The target was an iron-sulfur cluster carrier protein, with this sequence: MVNKGQIEEVLSKIVDPEIGLPITEMKLVDKIDINEKGEVSIEFHLTAPFCPPIFALHIAEEIKKNVSGIEGVKDVKVTLKGHYMAEAINKMVNKKK

The starting binder was an antibody Fv, its heavy chain (HC) and light chain (LC) each numbered sequentially: VH: QVQLQESGPGLVKPSETLSLTCTVSGFSSRGYSLHWVRQAPGKGLEWLGVILGSGRTYYNTPFTSRLTISVDTSKNQFSLKLSSVTAADTAVYYCARGPYGIIDHWGQGTLVTVSS VL: EIVLTQSPDFQSVTPKEKVTITCRASQSIGIFLHWYQQKPDQSPKLLIKHATTLESGIPSRFSGSGSGTDFTLTINSLEAEDAATYYCQQSLDFPWTFGQGTKLEIK

Predicted structure:
Amino acid sequence: MVNKGQIEEVLSKIVDPEIGLPITEMKLVDKIDINEKGEVSIEFHLTAPFCPPIFALHIAEEIKKNVSGIEGVKDVKVTLKGHYMAEAINKMVNKKK
Amino acid sequence: QVQLQESGPGLVKPSETLSLTCTVSGFSSRGYSLHWVRQAPGKGLEWLGVILGSGRTYYNTPFTSRLTISVDTSKNQFSLKLSSVTAADTAVYYCARGPYGIIDHWGQGTLVTVSS
Amino acid sequence: EIVLTQSPDFQSVTPKEKVTITCRASQSIGIFLHWYQQKPDQSPKLLIKHATTLESGIPSRFSGSGSGTDFTLTINSLEAEDAATYYCQQSLDFPWTFGQGTKLEIK
């Protein structure tokens, strides 16, 4: 069963492309929820509400990709908050293939 | 106070490499993005590329094979190298600070003439 | 690549007049559009960020409007020192691009 520590370790390797620091060190990760089915929900924000959408989408996709790669994770929902284009970015990153 | 100053040779021969340095003060080169923008005489602004605070670089499409942007954080200096120059590369070259996709501080610019 | 087309290319203007300059994007760029002023023989200067937000230290006679594909820079009572070339720039996606410029001259 996946735990919060495994998720936090993976998130600590994702860097903000503008600042170059791990998103966890910058305190950008607001919430990590894990249920008994291995479904993970991650909520995060960025340092500015008008951060270029290409950077915002990059971080959201890195979270989705890297957390999905943890053994025992069945599904990942990534929620960006406080960004001007948050709704569009969340729709894109959480879209099923 | 944020300041940027370009320096380098004002004359470069065709086929050689144009090399410029941008010295910055009033902010750390670590954690900030720096752009290079040029302006041919009498023409508009042309974005060349950026080095992000993470060290990642993006270059405008025509320059991907010729342009290198780098940083020396110990000296607060950024560099531009543009190889295989021609007369079309004659321009005023600006270094500029651009957090969050906005270019809020510009250097004074330096004219580089490509001529034999 | 996102193309920004400014209009007009050139405008001869009288002090105290209201002046408008437009920028049209080849695709929607939301509010990720910024305006710069470049006076003769000077570096560009940021005027407006994110379509409507006036940069600190810029006179209130400057304003910006628009979103999506159509943007306007307005100078509400032109002063002589406003004679310059104005550029729009987008920050939605790489490569970041500038409009071709609008030159304002005093009559």

Every structure, and every gain, loss or tie in binding, was computed rather than measured.

## Round 1

The binder was altered by HC Ser54Arg/LC Ile31Trp. In CDR-H2, Ser54 had rested against target Pro17 and hydrogen-bonded to its backbone, while in CDR-L1, Ile31 had packed against target Phe50 and Tyr84. The predicted grip on the target was greatly loosened.

The variant could not be placed on the target reliably, so its contacts were unknown. Both changes added bulk where the surfaces already met, making crowding plausible at either site. The starting design remained the parent sequence.

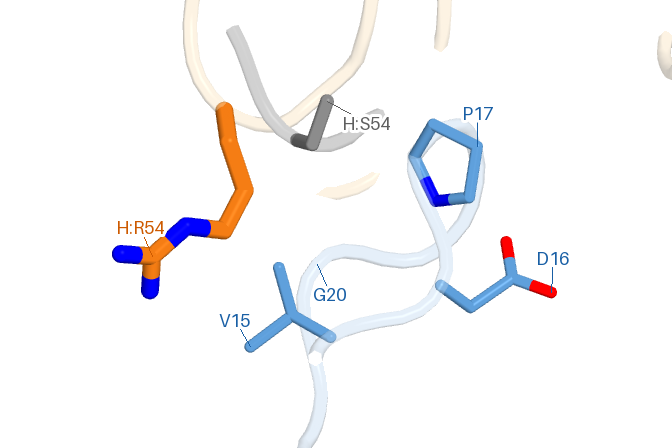
HC Ser54Arg is shown with the old side chain in gray, the new one in orange, and target Val15, Asp16, Pro17 and Gly20 in blue. These views use one predicted model apiece and draw its polar contacts as dashes; the text goes by what most predictions agree on, which may be fewer bonds.

## Round 2

LC Ser91Met replaced a CDR-L3 serine that had only grazed target Pro52 and Pro53. Applied to the parent sequence, this change was predicted to be beneficial for binding.

Methionine brushed the same prolines and also reached target Phe50. A longer, nonpolar side chain may have suited this hydrophobic patch, although such light contacts did not fully explain the gain. The change was carried forward.

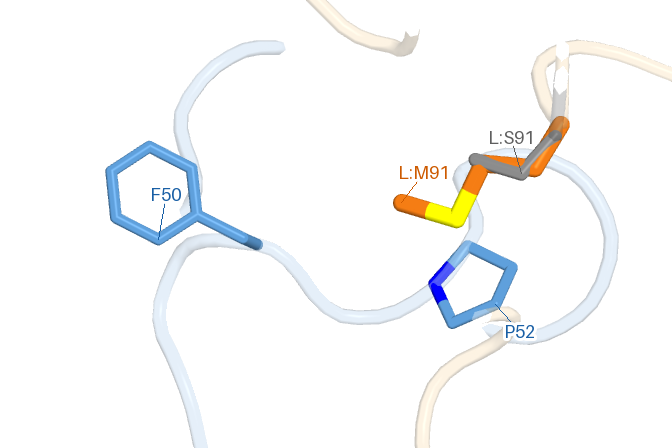
LC Ser91Met is shown beside target Phe50 and Pro52.

## Round 3

Next came HC Gly53Pro/LC Ile31Val. Gly53, in CDR-H2, had formed a backbone-to-backbone hydrogen bond with target Glu18, and Ile31 had leaned on target Phe50 and Tyr84. Once the pair was introduced, the modelled interaction weakened sharply.

No dependable complex emerged. Proline lacks an amide hydrogen and cannot adopt many of glycine's backbone angles, so it may have disrupted the pairing of the loops. The shorter valine could also have cost some packing. Neither change was kept.

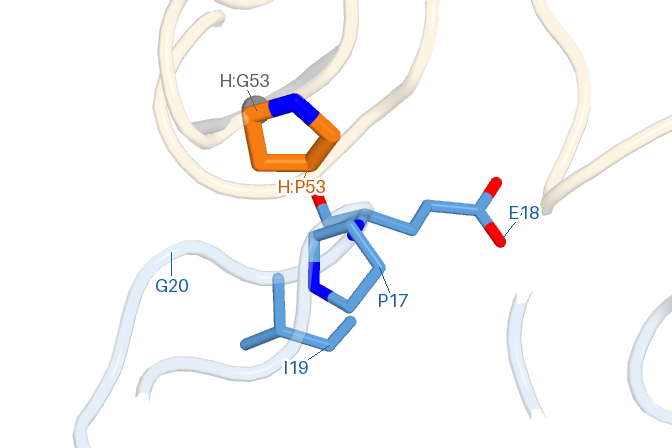
HC Gly53Pro, with the variant laid onto the parent's pose, is shown near target Pro17, Glu18, Ile19 and Gly20.

## Round 4

The binder was modified by HC Leu52Phe/LC His50Ile. Leu52 of CDR-H2 had sat against target Pro17 and Phe55, and His50 of CDR-L2 against target Phe50. The binder's computed hold became far looser.

Its position on the target was too uncertain to reveal contacts. A rigid phenyl ring may have fitted poorly in the leucine's space, or isoleucine may have been a poor substitute for histidine's flat ring. The parent sequence stood.

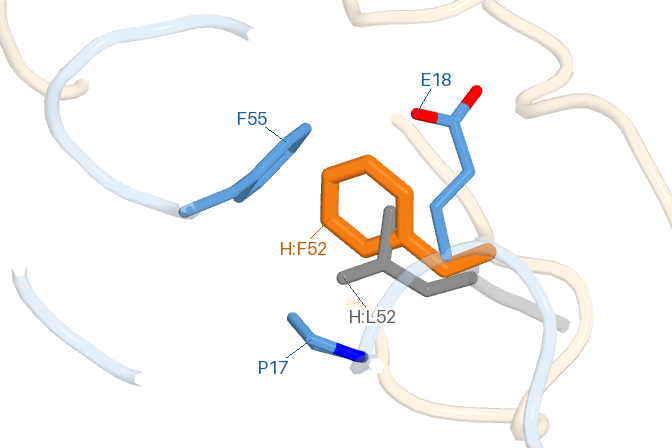
HC Leu52Phe appears with target Pro17, Glu18 and Phe55.

## Round 5

HC Leu52Met/HC Tyr58Phe changed the same leucine, between target Pro17 and Phe55, along with a CDR-H2 tyrosine that had lightly touched target Phe55. The combination was predicted to be detrimental to binding.

Again there was no trustworthy arrangement to inspect. Methionine is hydrophobic but more flexible than leucine, so shape may have mattered at HC 52, though loss of the tyrosine hydroxyl could also have been responsible. Both changes were dropped.

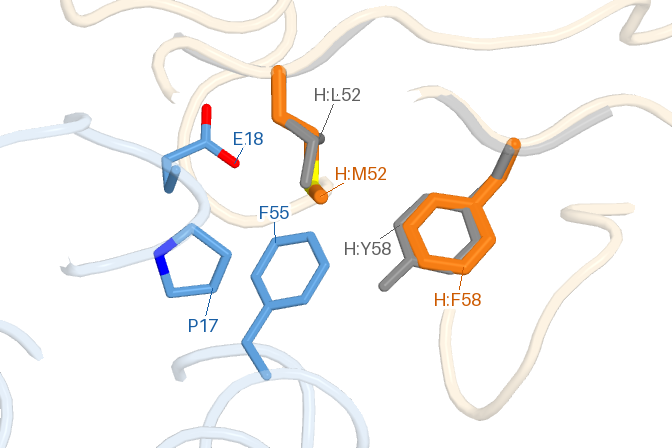
HC Leu52Met/HC Tyr58Phe is shown with target Pro17, Glu18 and Phe55.

## Round 6

This round tested HC Tyr100Asn/LC Phe32Tyr. In CDR-H3, Tyr100 had packed against target Thr47, Ala48 and Cys51, hydrogen-bonding to that threonine and, through its own backbone, to target Glu18. In CDR-L1, Phe32 had nestled among target Phe50, Pro53, Tyr84 and Met85. With both changes in place, the predicted interaction strengthened.

Asn100 retained only the backbone bond, while Tyr32 preserved the phenylalanine's packing. The ring at HC 100 thus seemed dispensable, and LC 32 had room for a hydroxyl. These contacts did not explain the improvement or show which change supplied it. Both entered the parent sequence.

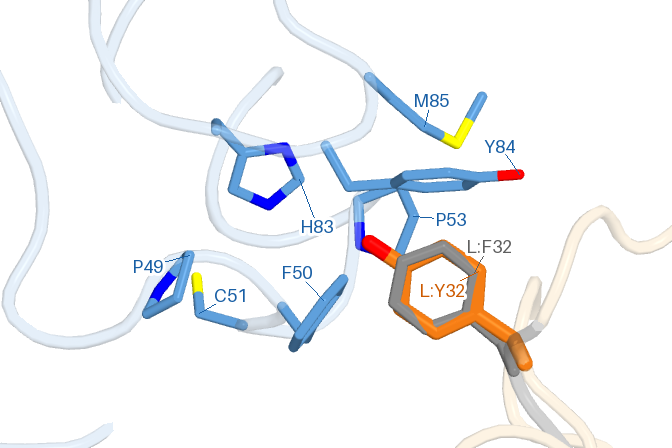
LC Phe32Tyr is shown among target Pro49, Phe50, Cys51, Pro53, His83, Tyr84 and Met85.

## Round 7

CDR-H1 was altered by HC Arg30Glu/HC Ser33Thr. Arg30 had skimmed target Leu21, and Ser33 had hydrogen-bonded to target Glu18. The modelled grip slackened severely.

The new contacts could not be assigned with confidence. Threonine keeps a hydroxyl but adds a methyl group close to the backbone, which may have crowded the space around target Glu18. A contribution from the change at HC 30 could not be excluded, and the pair was discarded.

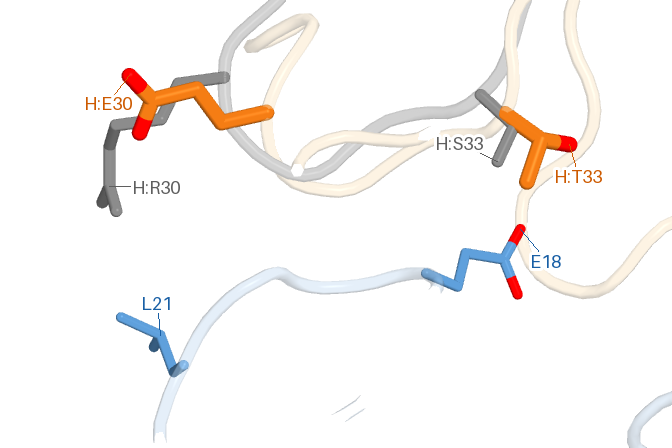
HC Arg30Glu/HC Ser33Thr, with the variant overlaid on the parent's pose, appears beside target Glu18 and Leu21.

## Round 8

HC Arg30Leu/HC Gly101Phe replaced the arginine bordering target Leu21 and a CDR-H3 glycine in faint contact with target Glu18 and Pro52. Applied together, the changes were predicted to be highly detrimental to binding.

No convincing bound structure was obtained. A glycine with little contact need not have empty space beside it, and a phenyl ring here may have collided with the target or distorted the loop. Its effect was not separated from that of Leu30, and neither was retained.

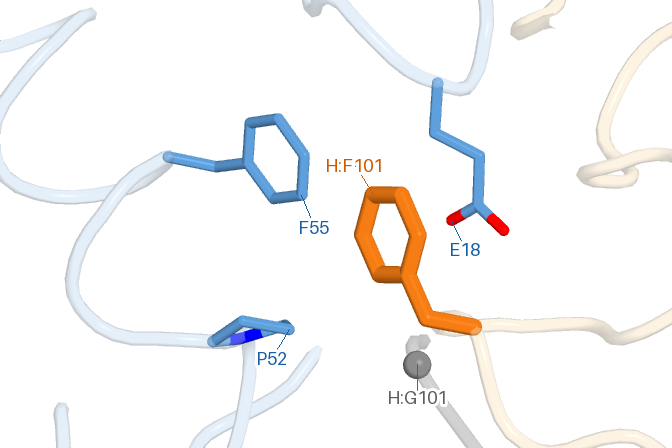
HC Gly101Phe is drawn with target Glu18, Pro52 and Phe55.

## Round 9

HC Pro99Arg/LC Met91Ser changed a CDR-H3 proline that had just reached target Glu18, and restored serine where methionine had brushed target Phe50, Pro52 and Pro53. Once these were introduced, the computed interaction grew stronger.

Arg99 packed against target Glu18, while Ser91 kept only light contact with the prolines. Elsewhere, HC Gly31 gained a backbone-to-backbone hydrogen bond with target Ile19, and LC Trp96 settled against target Pro52. A positive side chain beside the glutamate offered a plausible explanation, but the arginine was not tested alone. Both changes were carried forward, showing that a residue helpful earlier could be given up in a better combination.

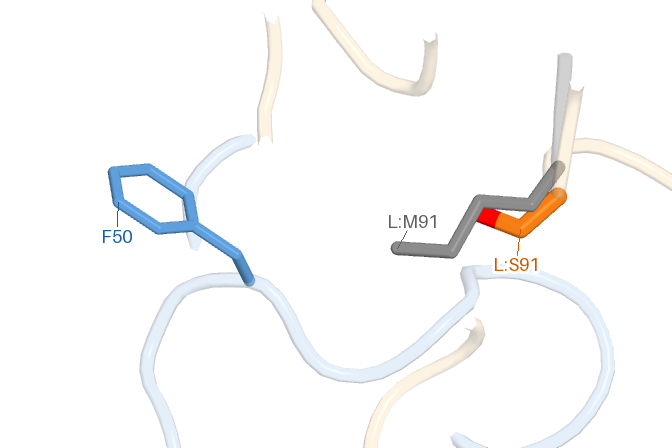
LC Met91Ser is shown next to target Phe50.

## Round 10

The binder was altered by HC Leu52Tyr alone, at the leucine lying against target Pro17 and Phe55. Its predicted grip was thereby greatly loosened.

Tyrosine still met target Phe55 but traded Pro17 for Glu18. Hydrogen bonds disappeared between HC Gly31 and target Ile19, between HC Ser33 and target Glu18, and between the backbones of HC Ser54 and target Pro17. The larger ring probably pushed this target loop out of register with its partners. Leucine stayed.

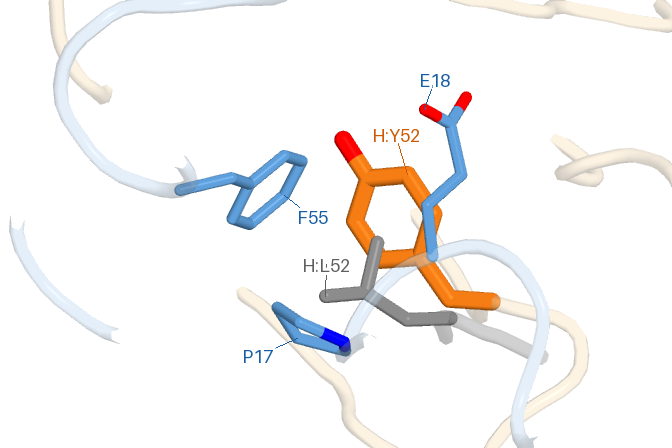
HC Leu52Tyr is shown alongside target Pro17, Glu18 and Phe55.

## Round 11

In HC Arg30Asp/LC Leu92Met, the outgoing arginine had grazed target Ile19 and Leu21, and the CDR-L3 leucine had packed against target Pro53. The pair was predicted to benefit binding.

Met92 kept the proline contact and extended to target Met85. Asp30 touched target Glu18 and Ile19 only lightly, and the backbone bond from HC Gly31 to target Ile19 was lost. Methionine's longer reach may have covered more hydrophobic surface, though the separate contributions remained unknown. Both changes joined the parent sequence.

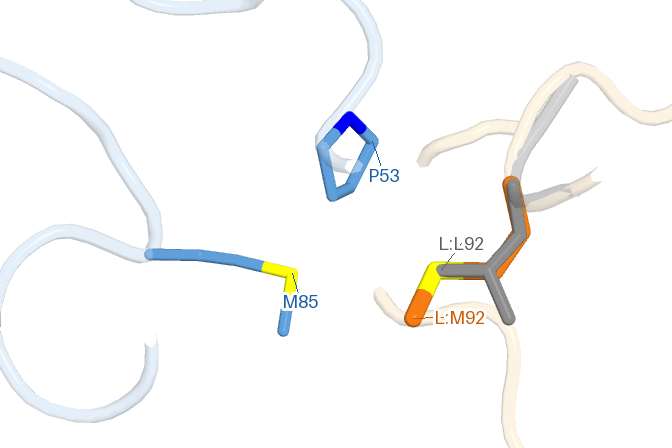
LC Leu92Met appears with target Pro53 and Met85.

## Round 12

HC Arg56Ala/HC Arg99Tyr removed a CDR-H2 arginine at the edge of target His58 and the CDR-H3 arginine lying against target Glu18. Once the pair was in place, the modelled interaction weakened.

Ala56 had no lasting contact, and Tyr99 merely brushed target Glu18 and Thr47. Losing packing and positive charge near the glutamate was a likely cause, although shortening HC 56 may have contributed. The parent sequence kept both arginines.

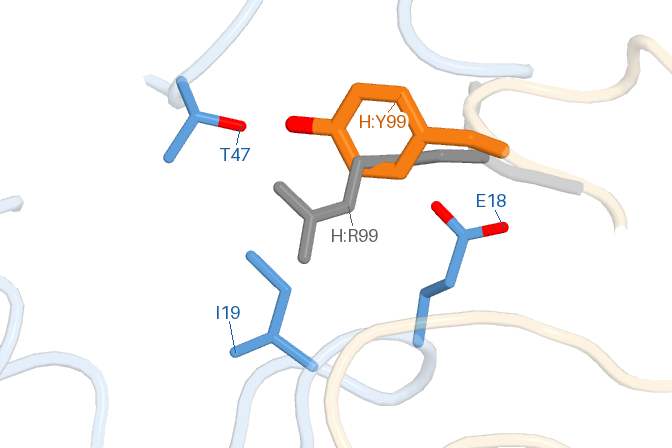
HC Arg99Tyr is shown near target Glu18, Ile19 and Thr47.

## Round 13

CDR-H1 was modified by HC Ser29Ile/HC Asp30Ser. Ser29 had made no consistent contact with the target, and Asp30 had skimmed target Glu18 and Ile19. The binder's predicted hold stayed about as it was.

Neither new residue engaged the target steadily. These positions appeared peripheral, and the aspartate itself seemed to contribute little. With no clear gain, the parent sequence was left unchanged.

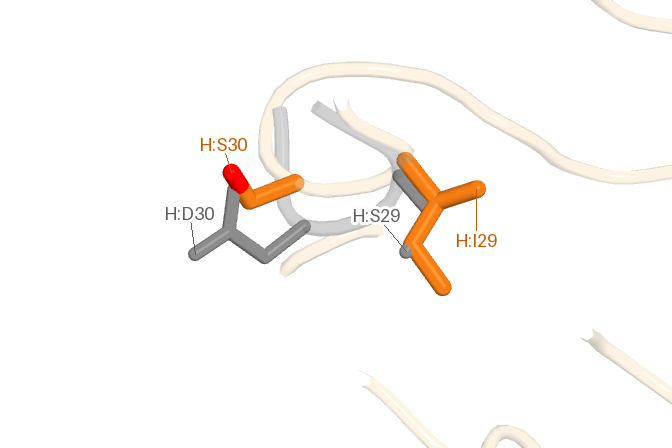
HC Ser29Ile/HC Asp30Ser is shown with no target residue close enough to draw.

## Round 14

LC Gly30Phe/LC Phe94Tyr changed a CDR-L1 glycine in slight contact with target Tyr84 and a CDR-L3 phenylalanine resting on Ile54 and Phe55 of a target helix. Applied to this binder, the pair was predicted to harm binding.

Phe30 gained packing against target Tyr84 and Met85, and Tyr94 kept the helix contacts, so the contacts alone did not explain the decline. A hydroxyl may have been costly to bury against the nonpolar helix, or CDR-L1 may have needed glycine's flexibility. The variant was set aside.

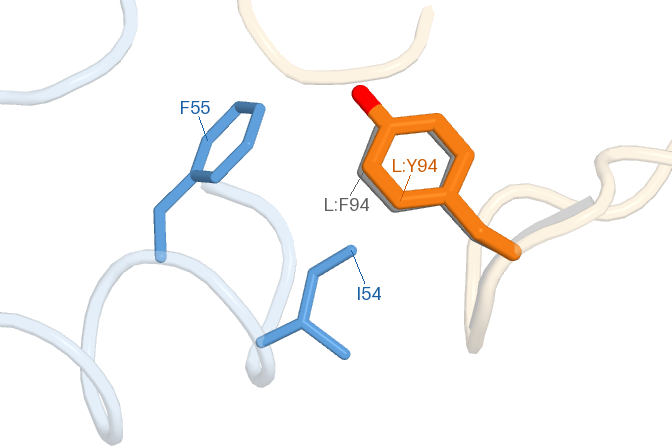
LC Phe94Tyr is drawn beside target Ile54 and Phe55.

## Round 15

HC Tyr32Trp/HC Ser33Gly changed neighboring CDR-H1 residues. Tyr32 had grazed target Glu18, while Ser33 had both packed against it and hydrogen-bonded to it. After their replacement, the computed interaction persisted essentially unaltered.

Trp32 still only grazed the glutamate, and Gly33 lost steady contact, but HC Leu52 now packed against target Glu18 as well. That packing may have offset the missing hydrogen bond, which appeared dispensable in this combination. Neither change was adopted.

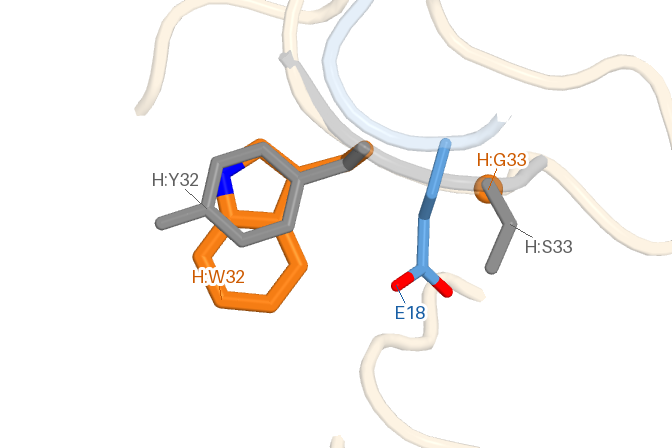
HC Tyr32Trp/HC Ser33Gly is shown with target Glu18.

## Round 16

The binder was altered by HC Ser33His, replacing the serine that had touched and hydrogen-bonded to target Glu18. Its modelled grip was thereby loosened.

Histidine preserved both kinds of contact, while HC Asn100 gained packing against target Cys51 and LC Trp96 against target Phe55. However, HC Arg99 no longer packed against target Glu18. The ring may have crowded out the arginine, consistent with the threonine and glycine variants in suggesting that HC 33 needed to be small. Serine was retained.

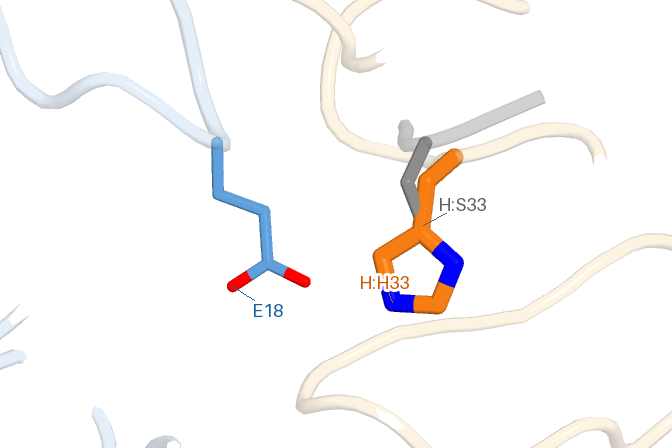
HC Ser33His appears next to target Glu18.

## Round 17

HC Leu52Tyr was tried again in the updated parent sequence, where leucine still lay against target Pro17 and Phe55. The change was predicted to be strongly detrimental to binding.

Tyrosine again packed against target Glu18 and Phe55. HC Ser33 lost its bond and packing with the glutamate, and HC Ser54 lost its backbone-to-backbone bond with target Pro17. New packing between HC Tyr58 and target Phe55 evidently did not compensate. The repeated pattern supported the inference that a large ring here displaced neighboring contacts, and the change was rejected.

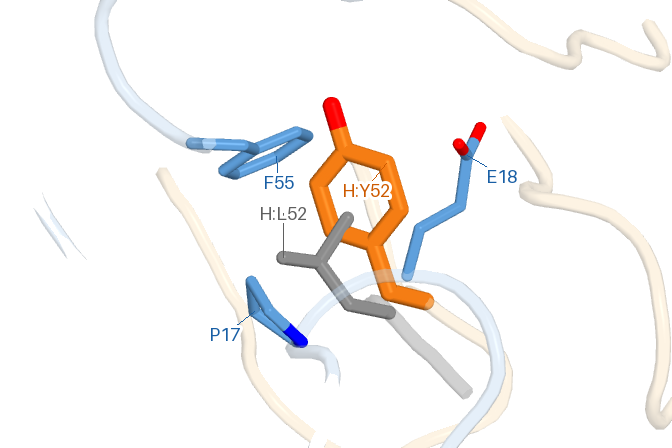
HC Leu52Tyr is drawn with target Pro17, Glu18 and Phe55.

## What the predictions favored

The best design arose in round 11 and was predicted to bind far better than the start. It carried HC Arg30Asp/Pro99Arg/Tyr100Asn and LC Phe32Tyr/Leu92Met, and its interface was modelled with confidence.

Its sequence was: VH: QVQLQESGPGLVKPSETLSLTCTVSGFSSDGYSLHWVRQAPGKGLEWLGVILGSGRTYYNTPFTSRLTISVDTSKNQFSLKLSSVTAADTAVYYCARGRNGIIDHWGQGTLVTVSS VL: EIVLTQSPDFQSVTPKEKVTITCRASQSIGIYLHWYQQKPDQSPKLLIKHATTLESGIPSRFSGSGSGTDFTLTINSLEAEDAATYYCQQSMDFPWTFGQGTKLEIK

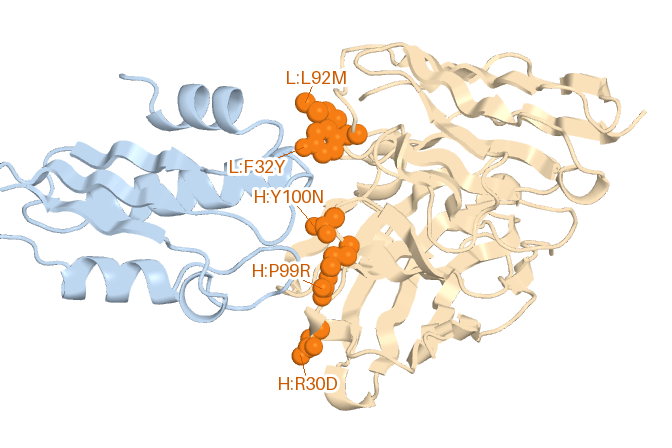
The whole final complex is shown with the target in pale blue, the binder in pale orange, and side chains that differ from the start as orange spheres.

At the target loop bearing Pro17 and Glu18, the predictions favored a close fit to the heavy chain. Small residues, HC Gly53 and Ser54, paired with the target backbone, while the aliphatic HC Leu52 bridged target Pro17 and Phe55. Target Glu18 was surrounded by the small HC Ser33, the positively charged HC Arg99 and the backbone of HC Asn100.

Across the target's hydrophobic surface, they favored aromatic and nonpolar light-chain residues. LC Tyr32 lay against target Phe50, Pro52, Pro53, Tyr84 and Met85, and in the final model also hydrogen-bonded to the backbone of target Cys51. LC Ile31 and His50 flanked target Phe50, LC Met92 spanned target Pro53 and Met85, LC Trp96 met target Pro52, and LC Phe94 covered target Ile54 and Phe55.

The clearest things to avoid were tyrosine at HC 52 and histidine at HC 33, each tested alone. Paired changes also cast doubt on proline at HC 53, bulky residues at HC 54, HC 101, LC 30 and LC 31, and a hydroxyl at LC 94, whereas HC 29 and 30 tolerated some variety. Overall, the predictions favored keeping the heavy chain uncrowded around target Pro17 and Glu18 while the light chain covered the neighboring hydrophobic patch.